Client: What are we starting from, and how does the binder sit?

Consultant: The target is a HEPN domain-containing protein from Pseudomonadota.

Target sequence: MSPDRYLDKARRALASARLLLEDGDTEGACNRAYYAMFDAAHAALLAGVPDFNTGSTKTHRGLIAALGRYLIVPGHLPDTLGRALNQVERVRLLADYTGEGIDACKARWAIQQAAEFLSQIEASISIDR

Starting binder: REYSAAKKRLIDEFLDVWDDYQEAKIREAAENGEERDEALYDRVESEVDAEVLRRFLEAFRRA

Backbone model:
């Protein structure tokens, strides 16, 4: 799958996240925000790493490891992107453990993180093309 | 649903603590020559993520 196809998926997921938040589904909104970031990260890896194989990045742990190794540590992307991806994923874990769900403020924060993440990835790919 | 101000601050604090501790462990492993891969991140989970989450739940219930 091409970087552009991953970016299209990411944009769709982000749009869905906004609609879910408007509908009051804060957990759904956060999940879609995370998947937008997941797909954008794959676009960055495919665009920036020759012959990149997505087989190792089907999980969050594999994806964050690949981002660190191939894009963040070499200085191609700022480390704040890896931090954002981790924190959005962790908000969902915390909600599961508390049993109290995700509040609207935190869901809006997650969408904002995903939007910024996608914007920075799009800019990075545009420069390197 | 809205969290109290104390709970909101606690969530933000623990997200930062979680990142800092995990990154320290990952950086230490990399300095020792280990690859940043899924196996490394899995190894960190039981030492860091479980401990941070346990401490979070104790604090969150009190807030």
């Amino acid at each position: 799958m091409s970087p552009d196809r991953y970016l299209d998926k990411a944009r769709r997921a982000l749009a869905s996240a906004r609609l879910l938040l408007e509908d009051g589904d804060t957990e759904g909104a956060c999940n879609r925000a995370y998947y937008a970031m997941f797909d954008a990260a794959h676009a960055a890896l495919l665009a920036g790493v020759p012959d990149f194989n997505t087989g190792s990045t089907k999980t969050h742990r594999g994806l964050i490891a690949a981002l660190g190794r191939y894009l963040i540590v070499p200085g191609h992307l700022p480390d704040t992107l890896g931090r954002a991806l981790n924190q959005v994923e962790r908000v969902r874990l915390l909600a599961d453990y508390t049993g109290e769900g995700i509040d609207a403020c935190k869901a809006r924060w997650a969408i904002q993180q995903a939007a910024e993440f996608l914007s920075q990835i799009e800019a990075s790919i545009s420069i390197d093309r | 649903r809205e969290y109290s101000a104390a709970k909101k601050r606690l969530i933000d604090e623990f997200l930062d603590v979680w990142d800092d501790y995990q990154e320290a462990k990952i950086r230490e492993a990399a300095e020792n020559g280990e690859e940043r891969d899924e196996a490394l991140y899995d190894r960190v989970e039981s030492e860091v993520d479980a401990e941070v989450l346990r401490r979070f739940l104790e604090a969150f219930r009190r807030a």

All structures and binding outcomes here are predictions from modeled complexes, not measurements.

The binder is a 63-residue miniprotein with two helices. The first lays Leu15 and Trp18 against target Arg90 and Leu94, while its acidic residues pair with target Arg83, Arg90 and Lys106. The connecting loop reaches target Arg69, and the second helix runs from target Arg61 to Tyr97 and Thr98. Each design is compared with the parent, the best one so far.

Client: What do Asp16Asn and Glu38Gln do to the binder?

Consultant: They give a large predicted loss, with no reliable pose. In the parent, Asp16 forms a salt bridge with target Arg83 and Glu38 hydrogen-bonds to target Thr59, beside Arg61. Removing negative charge near arginines may be the cost.

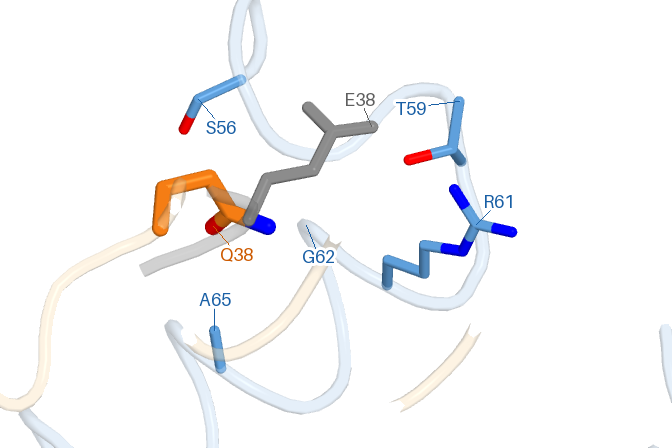
Glu38Gln near target Thr59, Arg61 and Gly62, with the old side chain gray, the new one orange and target residues blue. Only one of the repeated predictions is pictured each time, with dashes for its possible hydrogen bonds; the text follows the consensus of the predictions, so the two can differ.

Client: And Arg36Val with Phe60Gln?

Consultant: Computed binding goes down sharply, and the binder's placement becomes uncertain. Arg36 lay against target Arg69 and Val73, and Phe60 against target Thr98 and Glu100. Valine's shorter reach or the missing ring could be responsible.

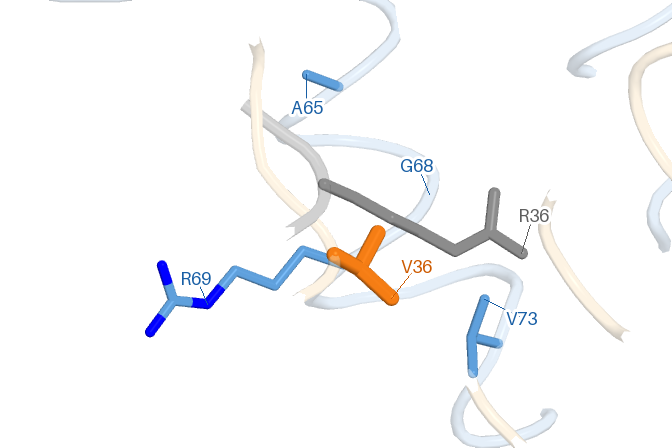
Arg36Val near target Arg69 and Val73.

Client: How about Asp37Phe and Glu38Ser?

Consultant: They are predicted to destabilize the complex greatly, leaving no trustworthy pose. Asp37 only grazed target Ala65, whereas Glu38 bonded to target Thr59. Serine may be too short to replace it, but both mutations also remove negative charge.

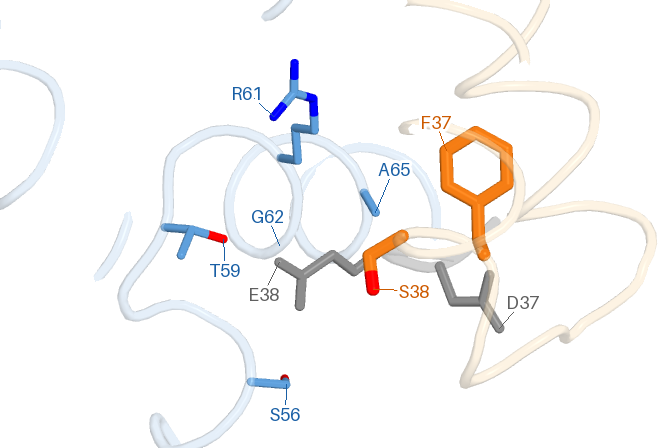
Glu38Ser and Asp37Phe near target Thr59, Arg61 and Ala65.

Client: What about Asp20Glu plus Arg36Tyr?

Consultant: That is a predicted loss, again without a dependable pose. Glutamate keeps the charge Asp20 offered target Arg83 but extends it, while tyrosine puts a rigid ring where flexible Arg36 met target Arg69 and Val73. Either might fit poorly.

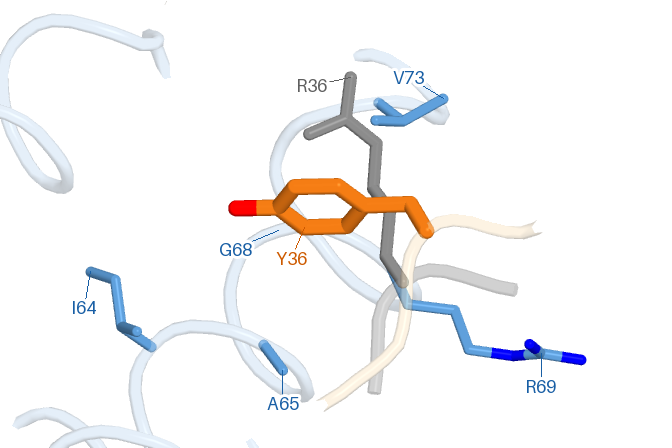
Arg36Tyr near target Arg69 and Val73.

Client: And Asp37Tyr alone?

Consultant: It is predicted to weaken binding severely, and the pose is unresolved. Asp37's faint contact with target Ala65 doesn't explain that. An aspartate just before a helix often caps it, so it may support the binder's own fold.

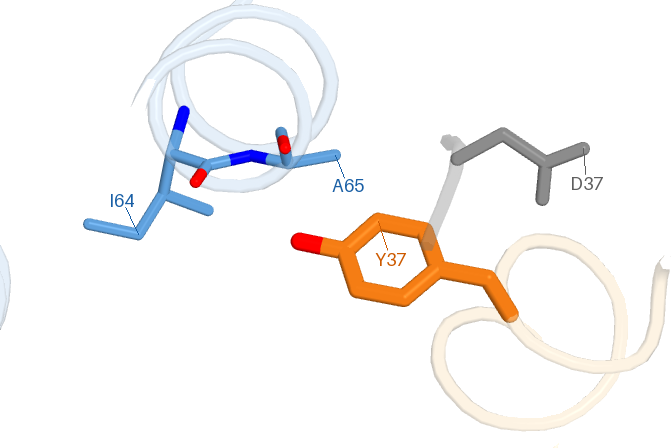
Asp37Tyr laid onto the parent's pose, near target Ile64 and Ala65.

Client: What happens with Asp42Glu and Glu45Asp?

Consultant: Computed binding goes up, and this design becomes the parent. The salt bridge to target Arg61 moves from binder position 42 to 45, leaving Glu42 only brushing that arginine. Binder Gln22 also gains a hydrogen bond to target Asn86. Net charge is unchanged, so its placement probably matters.

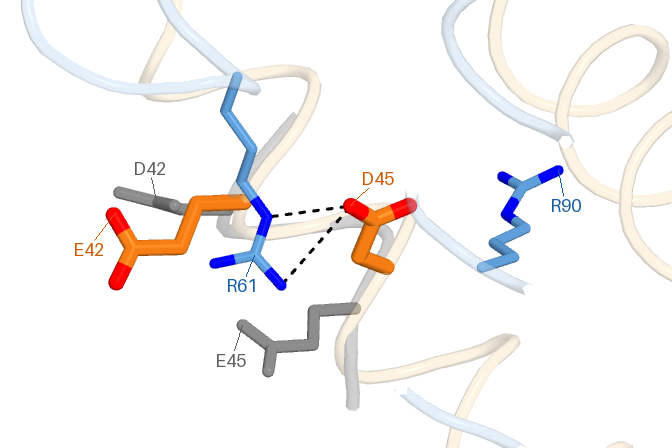
Glu45Asp and Asp42Glu near target Arg61 and Arg90.

Client: Tyr3Trp with Glu38Arg?

Consultant: A predicted loss, so the parent stays. Trp3 packs more broadly, from target Gly101 to Lys106, but lacks tyrosine's hydrogen bond to the Gly101 backbone. Arg38 loses the bond to target Thr59 and brings positive charge beside Arg61. The extra packing apparently doesn't compensate.

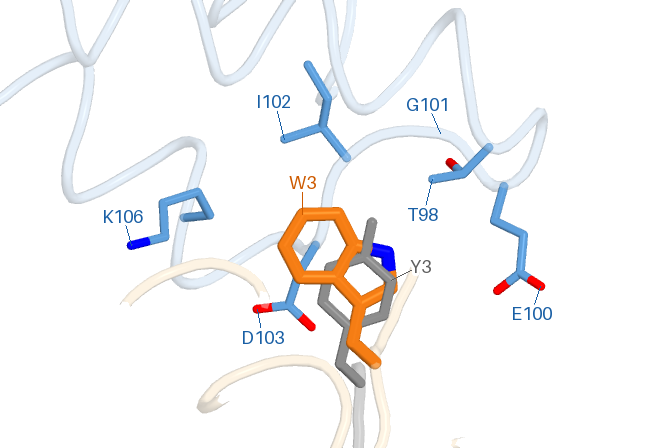
Tyr3Trp near target Gly101, Ile102, Asp103 and Lys106.

Client: How do Glu42Lys and Leu53Phe fare?

Consultant: They are predicted to weaken binding. Lys42 rests against target Arg61, where like charges may repel. Phe53 keeps target Tyr97 and adds Leu94, but binder Trp18 loses Leu94 and Leu15 loses target Val91, so the ring may displace its neighbors.

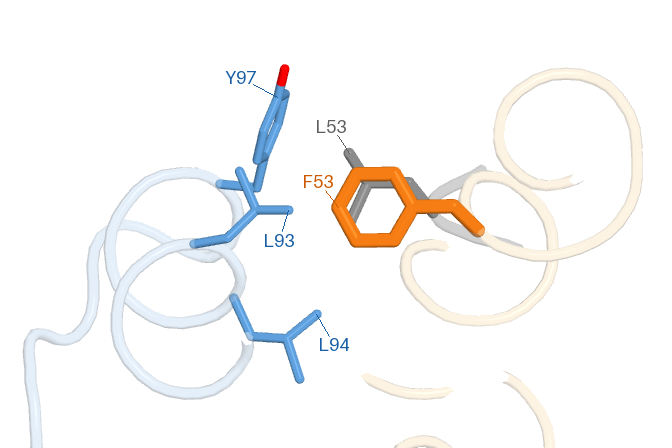
Leu53Phe near target Leu94 and Tyr97.

Client: And Gln22Phe?

Consultant: It is predicted to stabilize the complex and is carried forward. Gln22's hydrogen bonds to target Asn86 and Arg90 go, and the ring hardly meets Asn86. Binder Ile11 gains contact with target Leu94, while Asp19 loses its salt bridges. These contacts don't readily explain the improvement, which may be indirect.

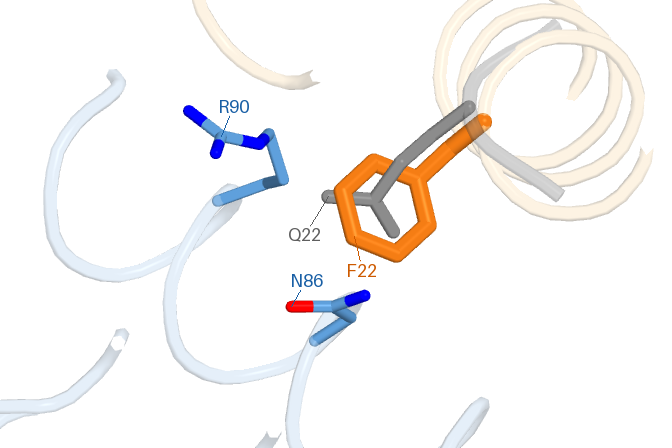
Gln22Phe near target Asn86 and Arg90.

Client: What does Glu35Ser do?

Consultant: Computed binding drops steeply. Glu35 formed a salt bridge with target Arg69, whereas the short, neutral serine makes no lasting contact. Binder Asp16 and Glu23 also lose their bridges to target Arg83, suggesting that this loop residue steadies the wider interface.

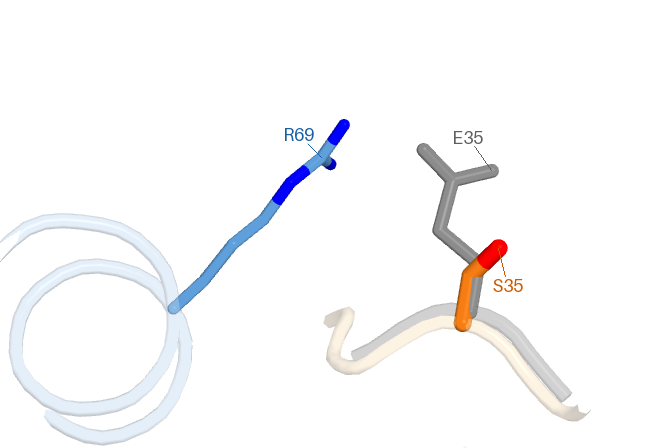
Glu35Ser near target Arg69.

Client: Lys8Arg and Asp19Ser?

Consultant: They bring a predicted gain, and both join the parent. Lys8 scarcely reached target Asp103, but Arg8 forms a salt bridge with it. Ser19 preserves the packing on target Arg83 and the hydrogen bond to Gln87. Asp19 had already lost its bridges, so its charge was perhaps dispensable.

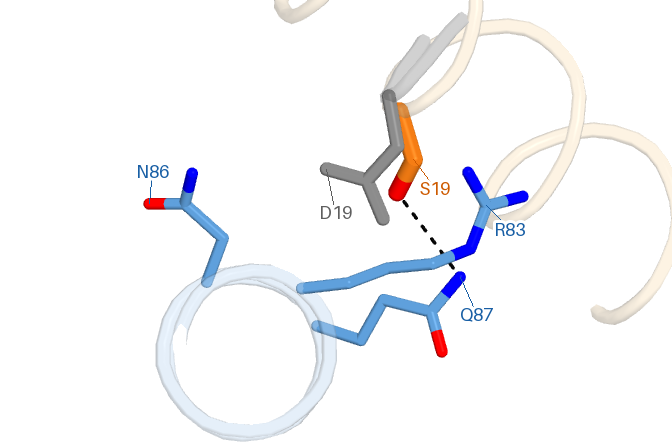
Asp19Ser near target Arg83, Asn86 and Gln87.

Client: What about Ala5Pro with Ile11Glu?

Consultant: The pair is predicted to strengthen binding, making a new parent. Position 11 trades target Leu94 for Lys106, a plausible partner for glutamate, though only packing appears. Position 5 makes no stable target contact before or after, but proline can suit a helix's first turn. Either could contribute.

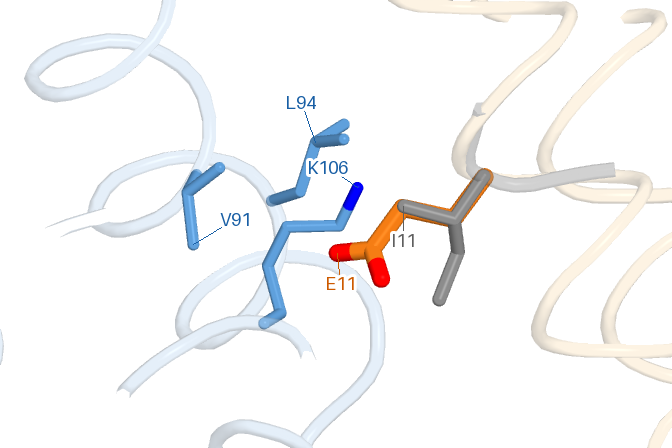
Ile11Glu near target Leu94 and Lys106.

Client: Arg1Met and Phe56Tyr?

Consultant: Computed binding is essentially unchanged, and the parent is retained. Residue 1 bonds to target Ala104 through its backbone, which methionine does too. Tyr56 sits on target Leu94 just as phenylalanine did.

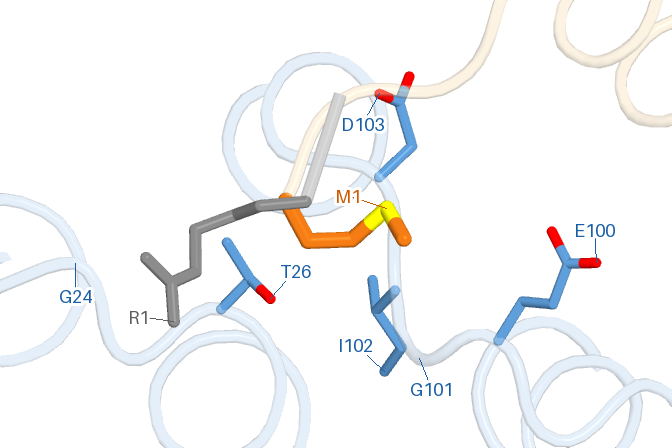
Arg1Met near target Glu100, Gly101, Ile102 and Asp103.

Client: How about Phe14Leu and Tyr41Glu?

Consultant: A large predicted loss. Phe14 covered target Arg90 and Leu94, and leucine holds neither. Glu41 still meets target Ile64 and Ala65 and adds Arg61, but a charge probably suits that nonpolar patch less than a ring.

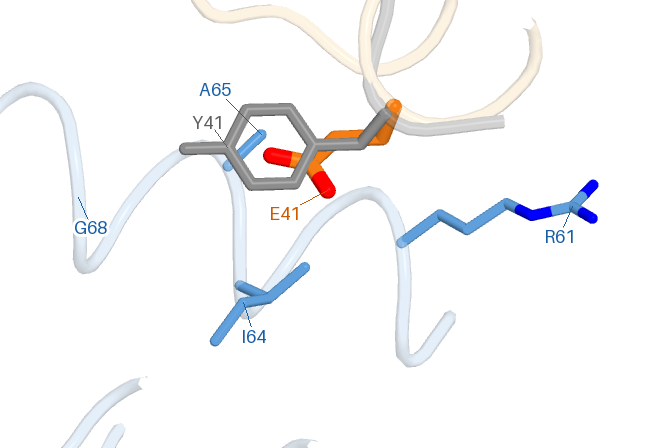
Tyr41Glu near target Arg61, Ile64 and Ala65.

Client: And Leu57Thr?

Consultant: It is predicted to destabilize the complex markedly. Threonine keeps contact with target Tyr97 and even adds a hydrogen bond, but binder Phe14 loses target Arg90. Leucine's larger nonpolar surface and greater helix preference seem worth more than that bond.

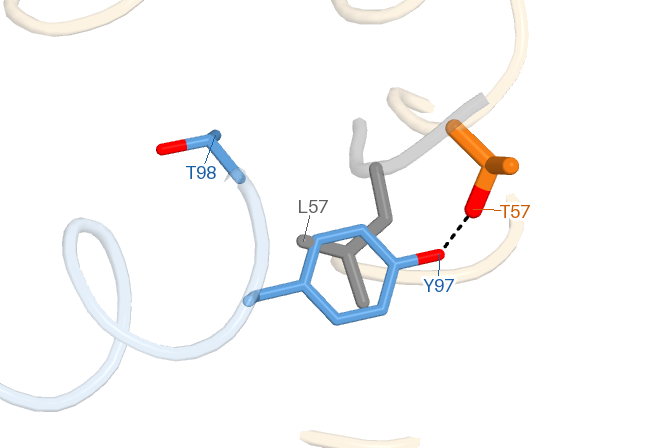
Leu57Thr near target Tyr97 and Thr98.

Client: What if Phe14Leu is paired with Phe56Trp?

Consultant: Computed binding goes far down. Leu14 again leaves target Arg90 and Leu94, and Trp56 shifts from Leu94 to target Thr98, so both rings come off Leu94. The binder's N-terminus also loses its backbone bonds to target Asp103 and Ala104.

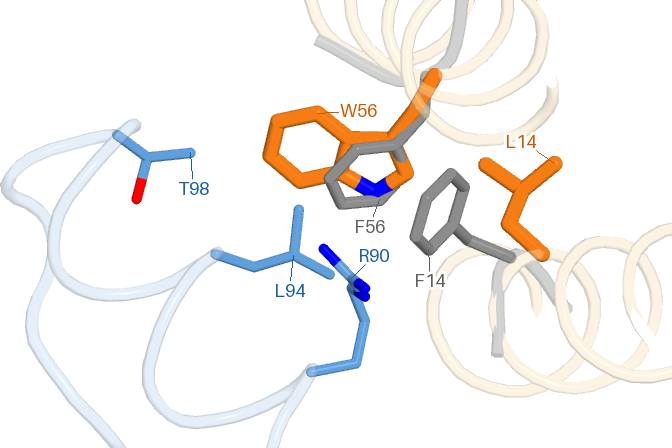
Phe56Trp and Phe14Leu near target Arg90, Leu94 and Thr98.

Client: Phe14Tyr with Asp45Tyr?

Consultant: They are predicted to weaken binding. Tyr14 keeps target Arg90 but not Leu94. Tyr45 packs against target His60, Arg61 and Ile64 and hydrogen-bonds to Glu89 and Arg90, yet gives up the salt bridges to both arginines. Those charge pairs may be more valuable.

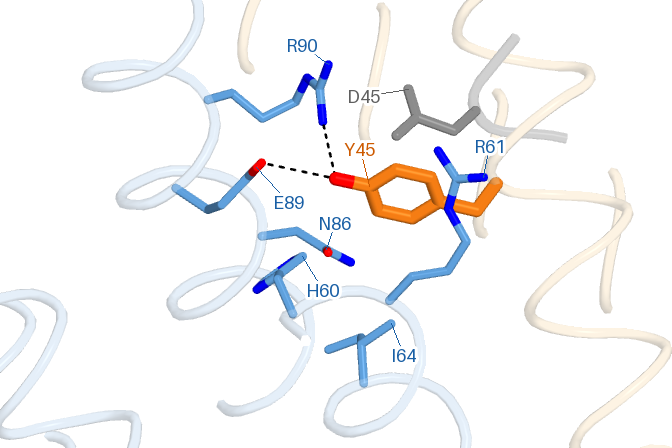
Asp45Tyr near target His60, Arg61, Ile64, Glu89 and Arg90.

Client: And Phe22His with Glu38Arg?

Consultant: The predicted loss is large, and no credible pose emerges. Phe22 had little contact, only with target Asn86, though it helped when introduced. Arg38 again reverses the charge beside target Arg61, so both mutations are suspect.

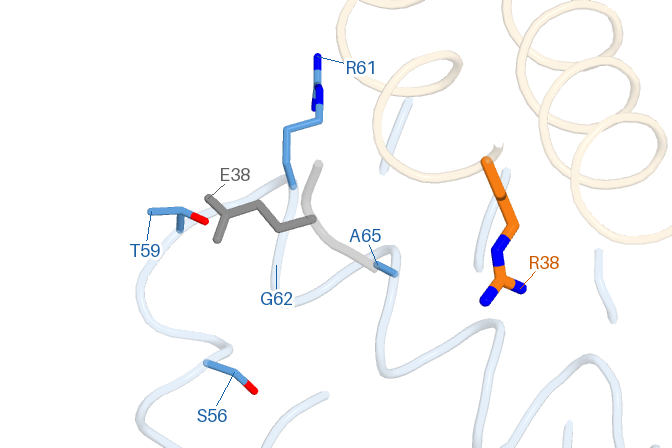
Glu38Arg laid onto the parent's pose, near target Thr59, Arg61 and Gly62.

Client: What about Phe14Trp and Phe60Lys?

Consultant: They are predicted to weaken binding greatly. Trp14 fails to hold target Arg90 or Leu94. Lys60 forms a salt bridge with target Glu100 but gives up the ring's packing there and on Thr98. The binder's N-terminal hydrogen bonds disappear too, suggesting that this end loosens.

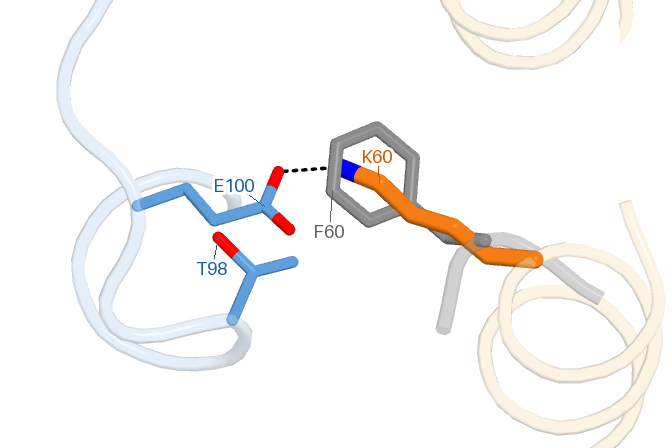
Phe60Lys near target Thr98 and Glu100.

Client: Which design is best overall?

Consultant: The one carrying Ala5Pro, Lys8Arg, Ile11Glu, Asp19Ser, Gln22Phe, Asp42Glu and Glu45Asp. It shows a large predicted gain over the start, with a confidently modeled interface.

Final binder: REYSPAKRRLEDEFLDVWSDYFEAKIREAAENGEERDEALYERVDSEVDAEVLRRFLEAFRRA

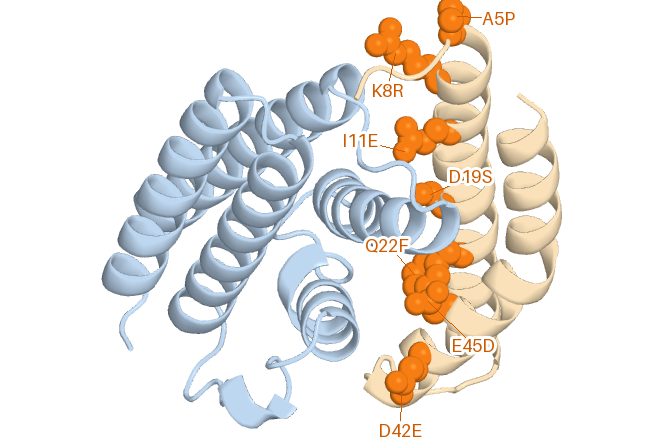
The final complex, with the target pale blue, the binder pale orange and side chains that differ from the start as orange spheres.

Client: So what does this target want from a binder?

Consultant: The predictions favor well-placed acids facing its basic residues: binder Glu35 at target Arg69, Asp45 between Arg61 and Arg90, Asp16, Asp20 and Glu23 around Arg83, and Asp12 at Lys106. The target's acidic loop takes the reverse, with binder Lys7 at Glu100 and Arg8 at Asp103, alongside hydrogen bonds from binder Tyr3.

They also favor nonpolar side chains of the right size: binder Phe14 and Phe56 on target Leu94, Leu15 on Val91, Leu53 and Leu57 on Tyr97, Phe60 on Thr98, and Tyr41 on Ile64. Binder Phe22 is favored despite little contact.

Single mutations argue against serine at binder position 35, tyrosine at 37 and threonine at 57. Replacing binder Phe14, Arg36 or Glu38, or putting positive charge beside target Arg61, also looks unfavorable, though that evidence comes only from paired mutations.